# Side-chain choices for a minibinder against a bacterial DUF488 protein

The surface covered by this binder, on a bacterial DUF488 family protein, ran from a patch of leucines beside a helix to a stretch of loops bearing two tryptophans. Arginines, a lysine and several acidic residues bordered these hydrophobic areas.

Target sequence: MTSGRRSSSSSGGGTRRLETSPGFAVRRVYDPPLPDDGLRVLVDRLWPRGLSKDAARVDLWLRDIAPSDALRQWYGHDPARWDEFRRRYFAELEAHREQLEALRQRARRERITLLFGARDKERNNAVALLSFLESLRR

The binder was a 66-residue miniprotein with two helices and an acidic tail. Its second helix lay across the leucines and tryptophans, while its first ran along one edge of the site.

Starting binder sequence: QETEEEAREEQLRIFLRYLREGRAKGGLPADLDFALMTLKSFLTFDRDVEESMRRQENGEDDDDEQ

Predicted complex (target, then binder):
């Protein structure tokens, strides 16, 4: 028996198994990946500056779902433009409803974490995208 | 390097799983649509990362961290 396997049996103060619930989450791509992230989906047009592919652990990159260059440049992360950004981005997302419905249906069975690079954790494209996905429930 | 290759293999496994689910008796069209989304991402991923990094190094795109 050449296995150096530790007898890490299941009893007595053992590591509690992590649970992954279905649904969407939104996390910054620069934050460390979590085991509970499930499927990690990047929704920016640009690759995160300074991250290797290994460090980012992106499972699916949906570049076409990200805001257009024109919209992104117009928004410039200006909080005063947030409401109008949302309206314009939702209009762009209408062209992708079939793909977004497929994503929404998958999220009923798995955790899907939408990843974004922006520093503003509350007013960014991933937060807007999540709002759009939730509106598809009607 | 091996962890990066493992991650890429996992992306392929993700595609194959969703393809199998979509082809199964009782599979949904949305499952096939999702599988196709994962395939496109898998096939273009490395090229798109390299292109994006190259453009950012040249100052052609300068976004999200401003």
């Amino acid at each position: 028996m050449t296995s150096g396997r530790r007898s890490s049996s299941s009893s007595g103060g053992g590591t509690r198994r992590l649970e992954t619930s279905p649904g969407f989450a939104v996390r910054r791509v620069y934050d460390p990946p979590l085991p509970d992230d499930g499927l990690r989906v990047l929704v920016d047009r640009l690759w995160p500056r300074g991250l290797s592919k290994d460090a980012a652990r992106v499972d699916l990159w949906l570049r076409d779902i990200a805001p257009s260059d024109a919209l992104r440049q117009w928004y410039g992360h200006d909080p005063a433009r947030w409401d109008e950004f949302r309206r314009r981005y939702f209009a762009e997302l209408e062209a992708h409803r079939e793909q977004l419905e497929a994503l929404r249906q998958r999220a009923r069975r798995e955790r899907i974490t939408l990843l974004f690079g922006a520093r503003d954790k509350e007013r960014n494209n991933a937060v807007a995208l999540l709002s759009f996905l939730e509106s598809l429930r009607r | 390097q091996e962890t990066e290759e493992e991650a890429r293999e996992e992306q392929l496994r993700i595609f194959l799983r969703y393809l199998r689910e979509g082809r199964a008796k009782g599979g949904l069209p949305a499952d096939l649509d999702f599988a196709l989304m994962t395939l496109k991402s898998f096939l273009t991923f490395d090229r798109d990362v390299e292109e994006s990094m190259r453009r950012q190094e040249n100052g052609e795109d300068d976004d999200d961290e401003q």

Nothing here was measured at the bench: the structures and all effects on binding came from computation. In each step, a script made one substitution in the baseline, meaning the best design so far, and the variant was compared with that baseline.

Step 1. Leucine in place of Thr38, in the binder's second helix, was predicted to be neutral. Threonine rested against the target's Leu60, and leucine did the same. The larger, more hydrophobic side chain found no additional partner, which may be why it offered no advantage. Threonine stayed.

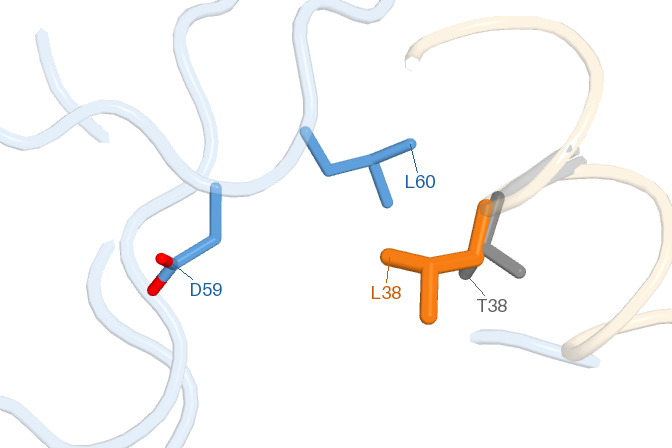
Leucine in place of Thr38, with the old side chain in gray, the new one in orange, and the target's Asp59 and Leu60 in blue. Here and below, any dashes link polar atoms that lie close in one sampled model; the description keeps to bonds found in a majority of the models.

Step 2. Leucine in place of Phe34, one turn earlier on that helix, was predicted to be deleterious. The phenyl ring had contacted the target's Leu39, Leu60, Ala102, Leu103 and Arg106, whereas leucine reached only Ala102 and Arg106. The binder also shifted, losing the salt bridges from its Glu21 and Asp31 to the target's Arg106 and from its Asp61 to the target's Arg72. Leucine was probably too small to fill the hydrophobic patch, and the baseline kept phenylalanine.

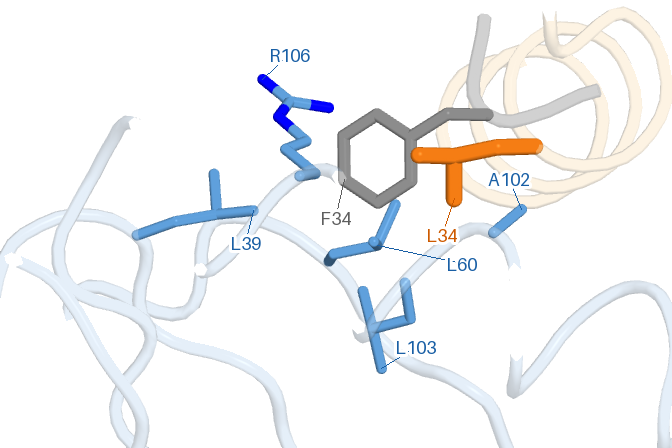
Leucine in place of Phe34, among the target's Leu39, Leu60, Ala102, Leu103 and Arg106.

Step 3. With isoleucine in place of Asp33, also in the second helix, the predicted effect was beneficial. Aspartate had only grazed the target's Ala102, while isoleucine lay against Glu98, Gln99 and Ala102 on the target's helix. Fuller contact may have helped, as may removing a negative charge near that glutamate. The gain came although the binder's Glu21 and Asp31 lost their salt bridges to the target's Arg106, and its Thr38 lost contact with the target's Leu60. Ile33 entered the baseline.

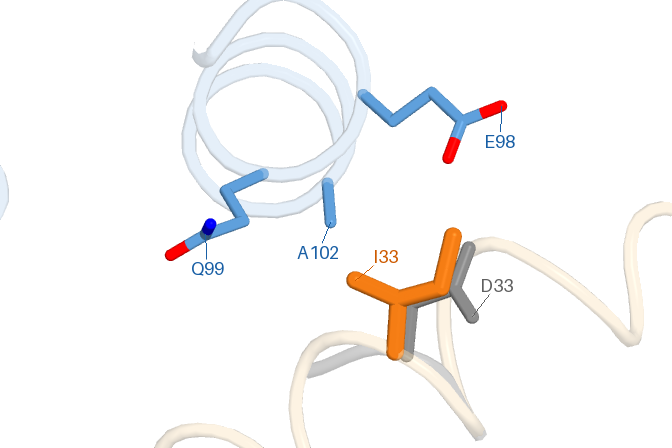
Isoleucine in place of Asp33, beside the target's Glu98, Gln99 and Ala102.

Step 4. In the binder's tail, glutamine in place of Asp63 was predicted to be neutral. In the baseline, aspartate just brushed the target's His77, and glutamine made similarly faint contact with the target's Asp44, Leu46 and Arg72. Elsewhere, the binder's Arg55 gained a salt bridge to the target's Asp69, and the binder's Asp64 met the target's His77. Neither residue at position 63 seemed engaged enough to matter, and aspartate remained.

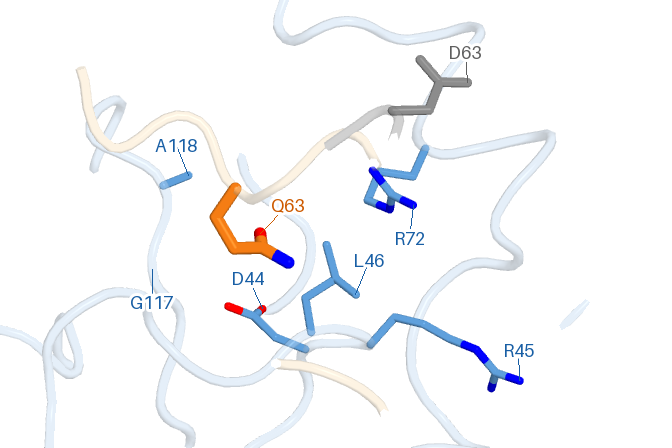
Glutamine in place of Asp63, with the old binder overlaid on the new pose, near target residues including Asp44, Leu46 and Arg72.

Step 5. Glycine in place of Glu65, further along the tail, also had a neutral predicted effect. Glutamate had leaned on the target's His77, and glycine only skimmed the target's His77, Ala118 and Arg119. The binder's neighboring Asp64 gained contact with the target's Leu46 and a backbone hydrogen bond to its His77, but also approached the like charge of the target's Asp44. These changes may have offset one another. The baseline stood.

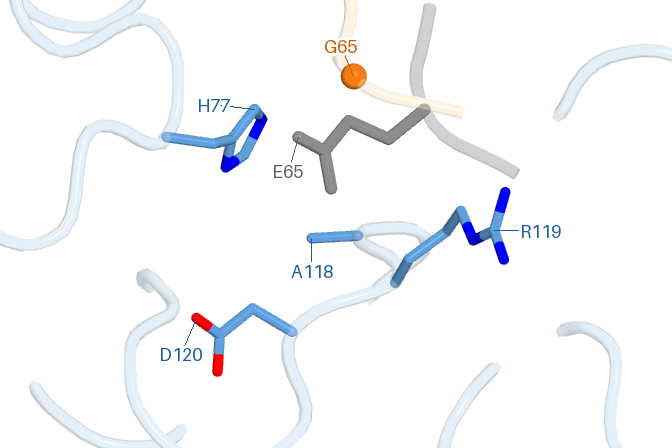
Glycine in place of Glu65, near the target's His77, Ala118, Arg119 and Asp120.

Step 6. Back in the second helix, glutamine in place of Ile33 was predicted to be neutral. It preserved contact with the target's Gln99 and Ala102, though not with Glu98. Because a polar, uncharged residue served about as well as isoleucine, the benefit in step 3 probably owed more to losing the charge or improving the reach than to hydrophobicity itself. Isoleucine was retained.

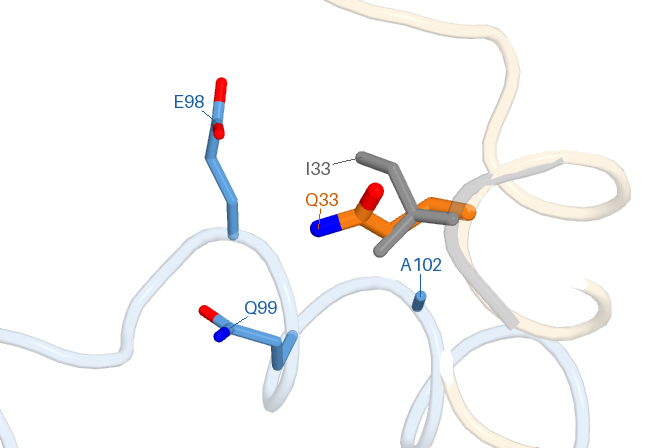
Glutamine in place of Ile33, beside the target's Glu98, Gln99 and Ala102.

Step 7. The prediction for methionine in place of Gln56, near the end of the second helix, was neutral. Glutamine had touched the target's Leu46 and Arg49 and hydrogen-bonded to the backbone of its Trp47. Methionine, lacking the amide, kept only the leucine contact. New interactions may have compensated: the binder's Ser52, Arg55 and Asp61 engaged the target's Leu46, Asp69 and Gln73, respectively. The substitution was not carried forward.

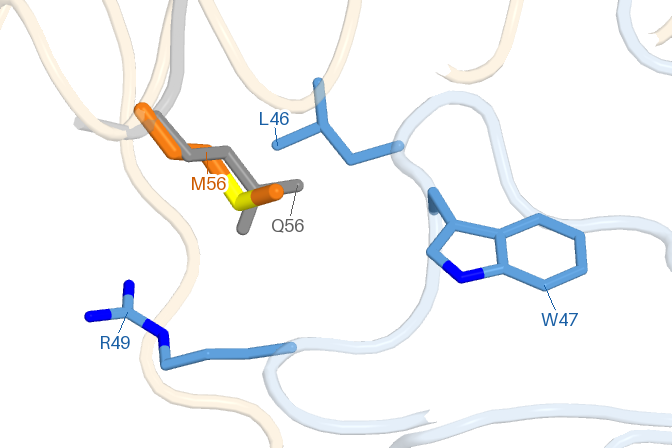
Methionine in place of Gln56, with the target's Leu46, Trp47 and Arg49.

Step 8. Glutamate in place of the binder's Asp64, in the tail, was predicted to be neutral. Aspartate had formed a salt bridge with the target's Arg49, but the longer glutamate found no lasting partner. The binder's Asp62 paired with that arginine instead, suggesting that the tail's acidic residues could stand in for one another. The baseline was unchanged.

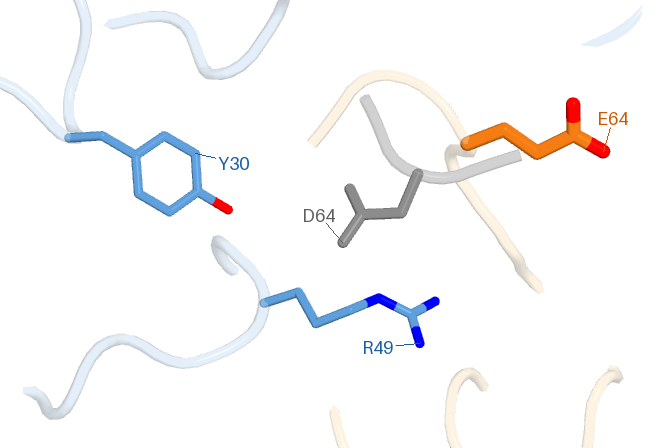
Glutamate in place of the binder's Asp64, with the target's Tyr30 and Arg49.

Step 9. Isoleucine in place of Met37, in the second helix, came out neutral in the prediction. Flexible methionine spanned the target's Leu62 and Gln99, while the shorter, branched isoleucine reached only Gln99, which the binder's Ile33 stopped touching. Perhaps balancing this, the binder's Asp31 regained its salt bridge to the target's Arg106, and its Thr38 again met the target's Leu60. Methionine stayed.

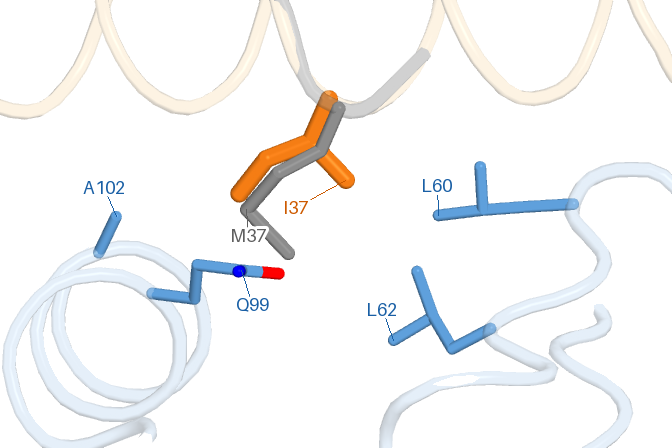
Isoleucine in place of Met37, near the target's Leu60, Leu62, Gln99 and Ala102.

Step 10. Tyrosine in place of Phe45, midway along the second helix, was predicted to be neutral. Both rings nestled among the target's Trp47, Lys53, Val58 and Trp61, so the extra hydroxyl appeared to be tolerated. The binder's Ile14 and Tyr18 gained contacts along the edge of the site, and its Ile33 parted from the target's Gln99. Phenylalanine remained in the baseline.

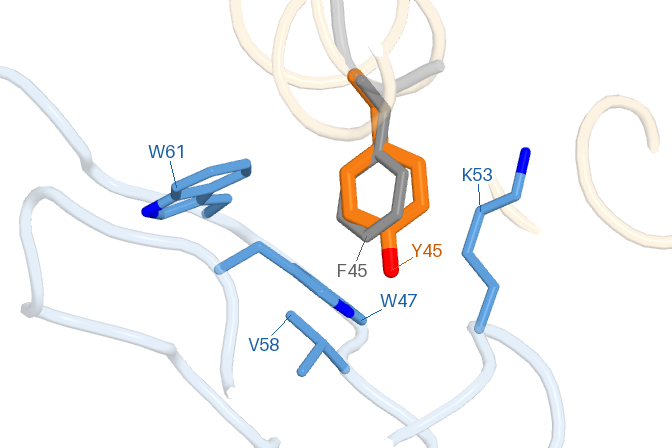
Tyrosine in place of Phe45, among the target's Trp47, Lys53, Val58 and Trp61.

Step 11. For tryptophan in place of Phe34, in the same helix, the predicted effect was neutral. The larger ring maintained the baseline's contacts with the target's Leu39, Leu60, Leu103 and Arg106, and added Ala102. Together with step 2, this suggested that the patch needed a side chain about as large as phenylalanine, with little return on further bulk. Tryptophan was not adopted.

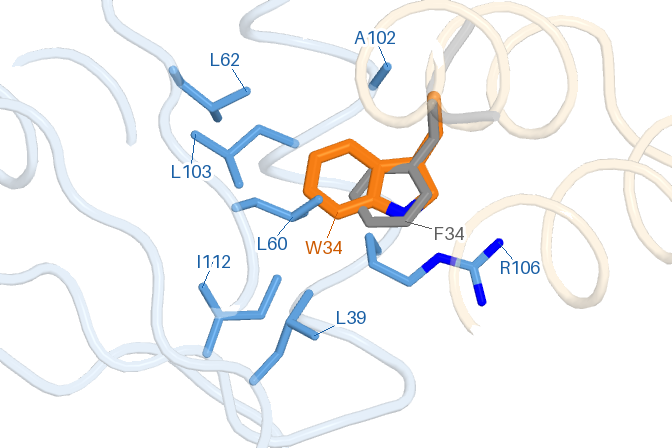
Tryptophan in place of Phe34, surrounded by target residues including Leu39, Leu60, Ala102, Leu103 and Arg106.

Step 12. At the tip of the tail, arginine in place of Gln66 was predicted to be neutral. Glutamine had lain against the target's Arg119, and arginine settled against its Tyr30 instead, while the binder's Arg55 formed a salt bridge with the target's Asp69. Exchanging partners at a probably mobile chain end seemed to count for little, and glutamine was kept.

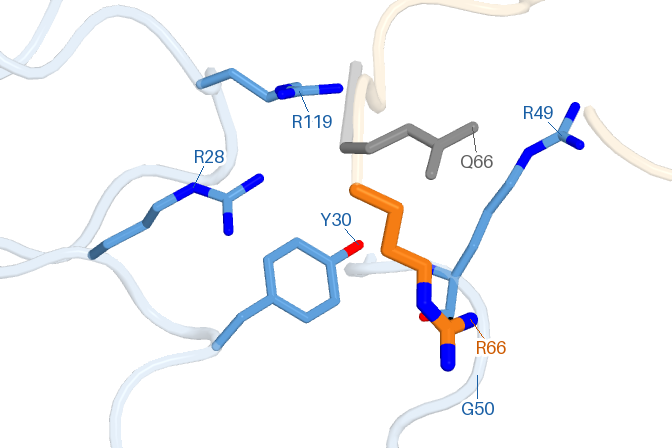
Arginine in place of Gln66, near target residues including Arg28, Tyr30 and Arg119.

Step 13. Serine in place of Phe45, in the second helix, was predicted to be deleterious. Where the ring had fitted among the target's Trp47, Lys53, Val58 and Trp61, the small polar serine scarcely reached Lys53. The binder's Ile33 also lost touch with the target's Gln99. New contacts from the binder's Ile14, Arg17 and Tyr18 did not make up the difference, probably because so much hydrophobic surface was left uncovered. The baseline kept its ring.

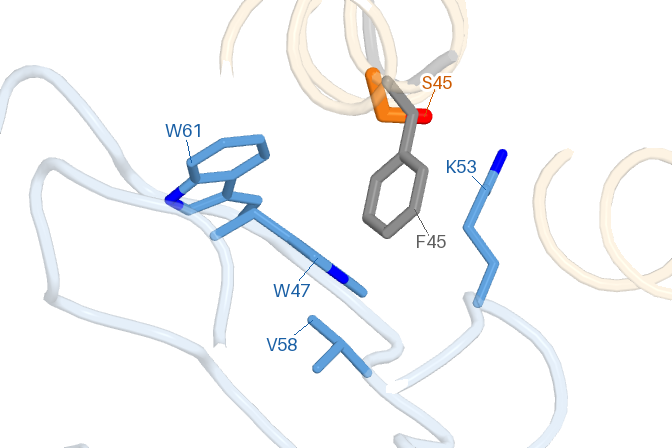
Serine in place of Phe45, with the target's Trp47, Lys53, Val58 and Trp61.

Step 14. Glutamate in place of Asp63, in the tail, gave a neutral prediction. Aspartate's glancing contact with the target's His77 became equally light contact with its Arg72 and His77. The salt bridge between the binder's Arg55 and the target's Asp69 appeared again, as it had in other neutral steps. Position 63 seemed insensitive to these changes in length and charge, and aspartate stayed.

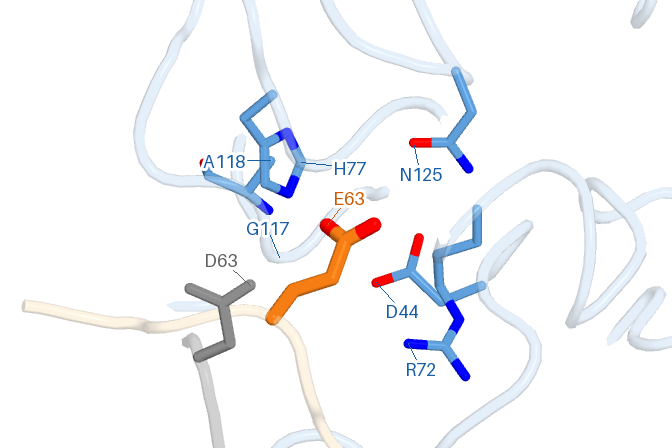
Glutamate in place of Asp63, with the old binder overlaid on the new pose, near target residues including Asp44, Arg72 and His77.

Step 15. Arginine in place of Glu10, in the binder's first helix, was predicted to be beneficial. Glutamate had made no consistent contact, whereas arginine formed a salt bridge with the target's Asp59, despite lying near the target's positive Arg57. The binder's Glu4 also paired with the target's Lys53, its Gln11 hydrogen-bonded to the backbone of the target's Val58, and its Ile14 met the target's Leu39. The contact between the binder's Ile33 and the target's Gln99 was lost. Reversing the charge plausibly seated the first helix more fully, and Arg10 joined the baseline.

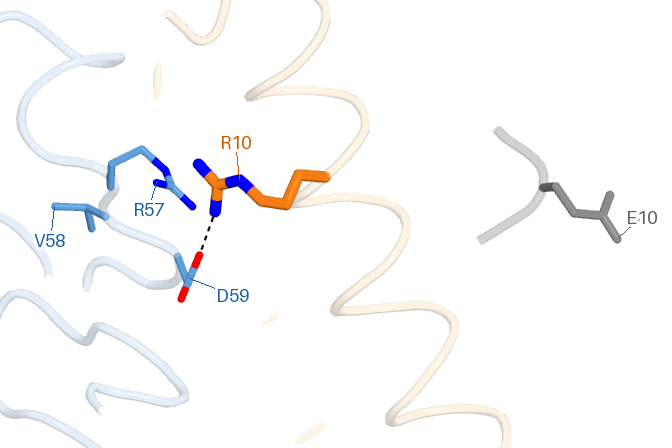
Arginine in place of Glu10, with the old binder overlaid on the new pose, beside the target's Arg57, Val58 and Asp59.

Step 16. With arginine in place of Gln11, the next residue on that helix, the predicted effect was beneficial. Glutamine's hydrogen bond to the backbone of the target's Val58 gave way to contact between arginine and the target's Asp59. In the tail, the binder's Glu65 met the target's Arg119, while the binder's Asp63 and Gln66 lost hydrogen bonds. More positive charge near the target's Asp59 may have helped, but Arg11 formed no salt bridge, so the contacts did not fully explain the result. Arg11 was carried forward.

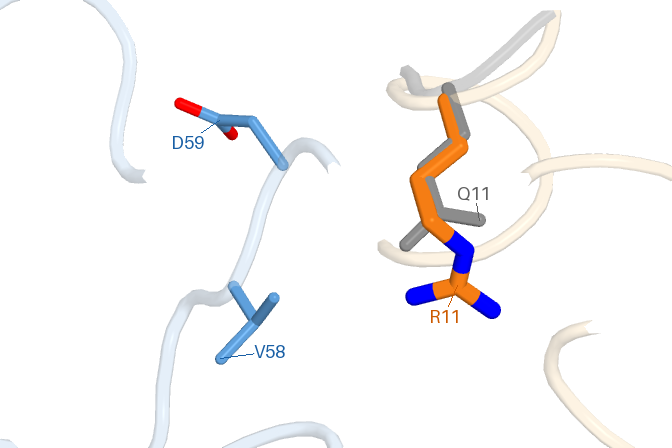
Arginine in place of Gln11, beside the target's Val58 and Asp59.

The best design overall combined isoleucine in place of Asp33, arginine in place of Glu10 and arginine in place of Gln11. It was predicted to be far better than the start, and its interface was modelled with confidence.

Final binder sequence: QETEEEARERRLRIFLRYLREGRAKGGLPADLIFALMTLKSFLTFDRDVEESMRRQENGEDDDDEQ

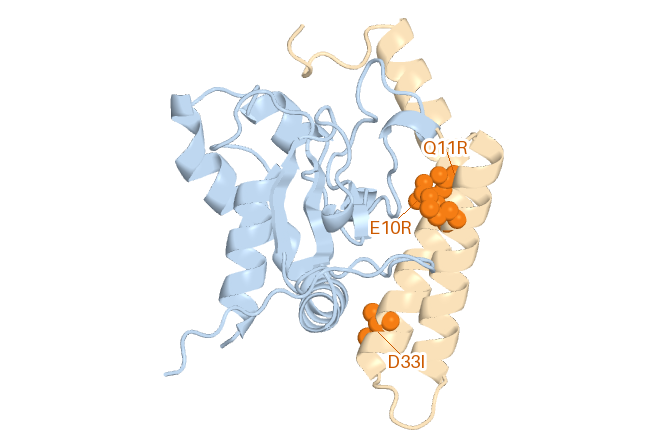
The whole final complex, with the target in pale blue, the binder in pale orange, and side chains that differ from the start as orange spheres.

Against this target, the predictions favored two aromatic anchors on the binder's second helix. Position 34 covered the target's Leu39, Leu60 and Leu103 and accepted phenylalanine or tryptophan. Position 45 sat by the target's Trp47 and Trp61 and accepted phenylalanine or tyrosine. Around them, the binder's Ser41 and Ser52 hydrogen-bonded to the target's backbone, and its Lys40, Asp46 and Asp48 formed salt bridges, although none of these was varied.

At the edges, the predictions favored arginine at binder positions 10 and 11, facing the target's Asp59, and an uncharged residue such as isoleucine or glutamine at position 33, near the target's Glu98. The substitutions tried at binder positions 37, 38 and 56 and in the tail made little predicted difference. What the predictions disfavored was an acidic residue at position 10 or 33, or shrinking an anchor, as with leucine at 34 or serine at 45.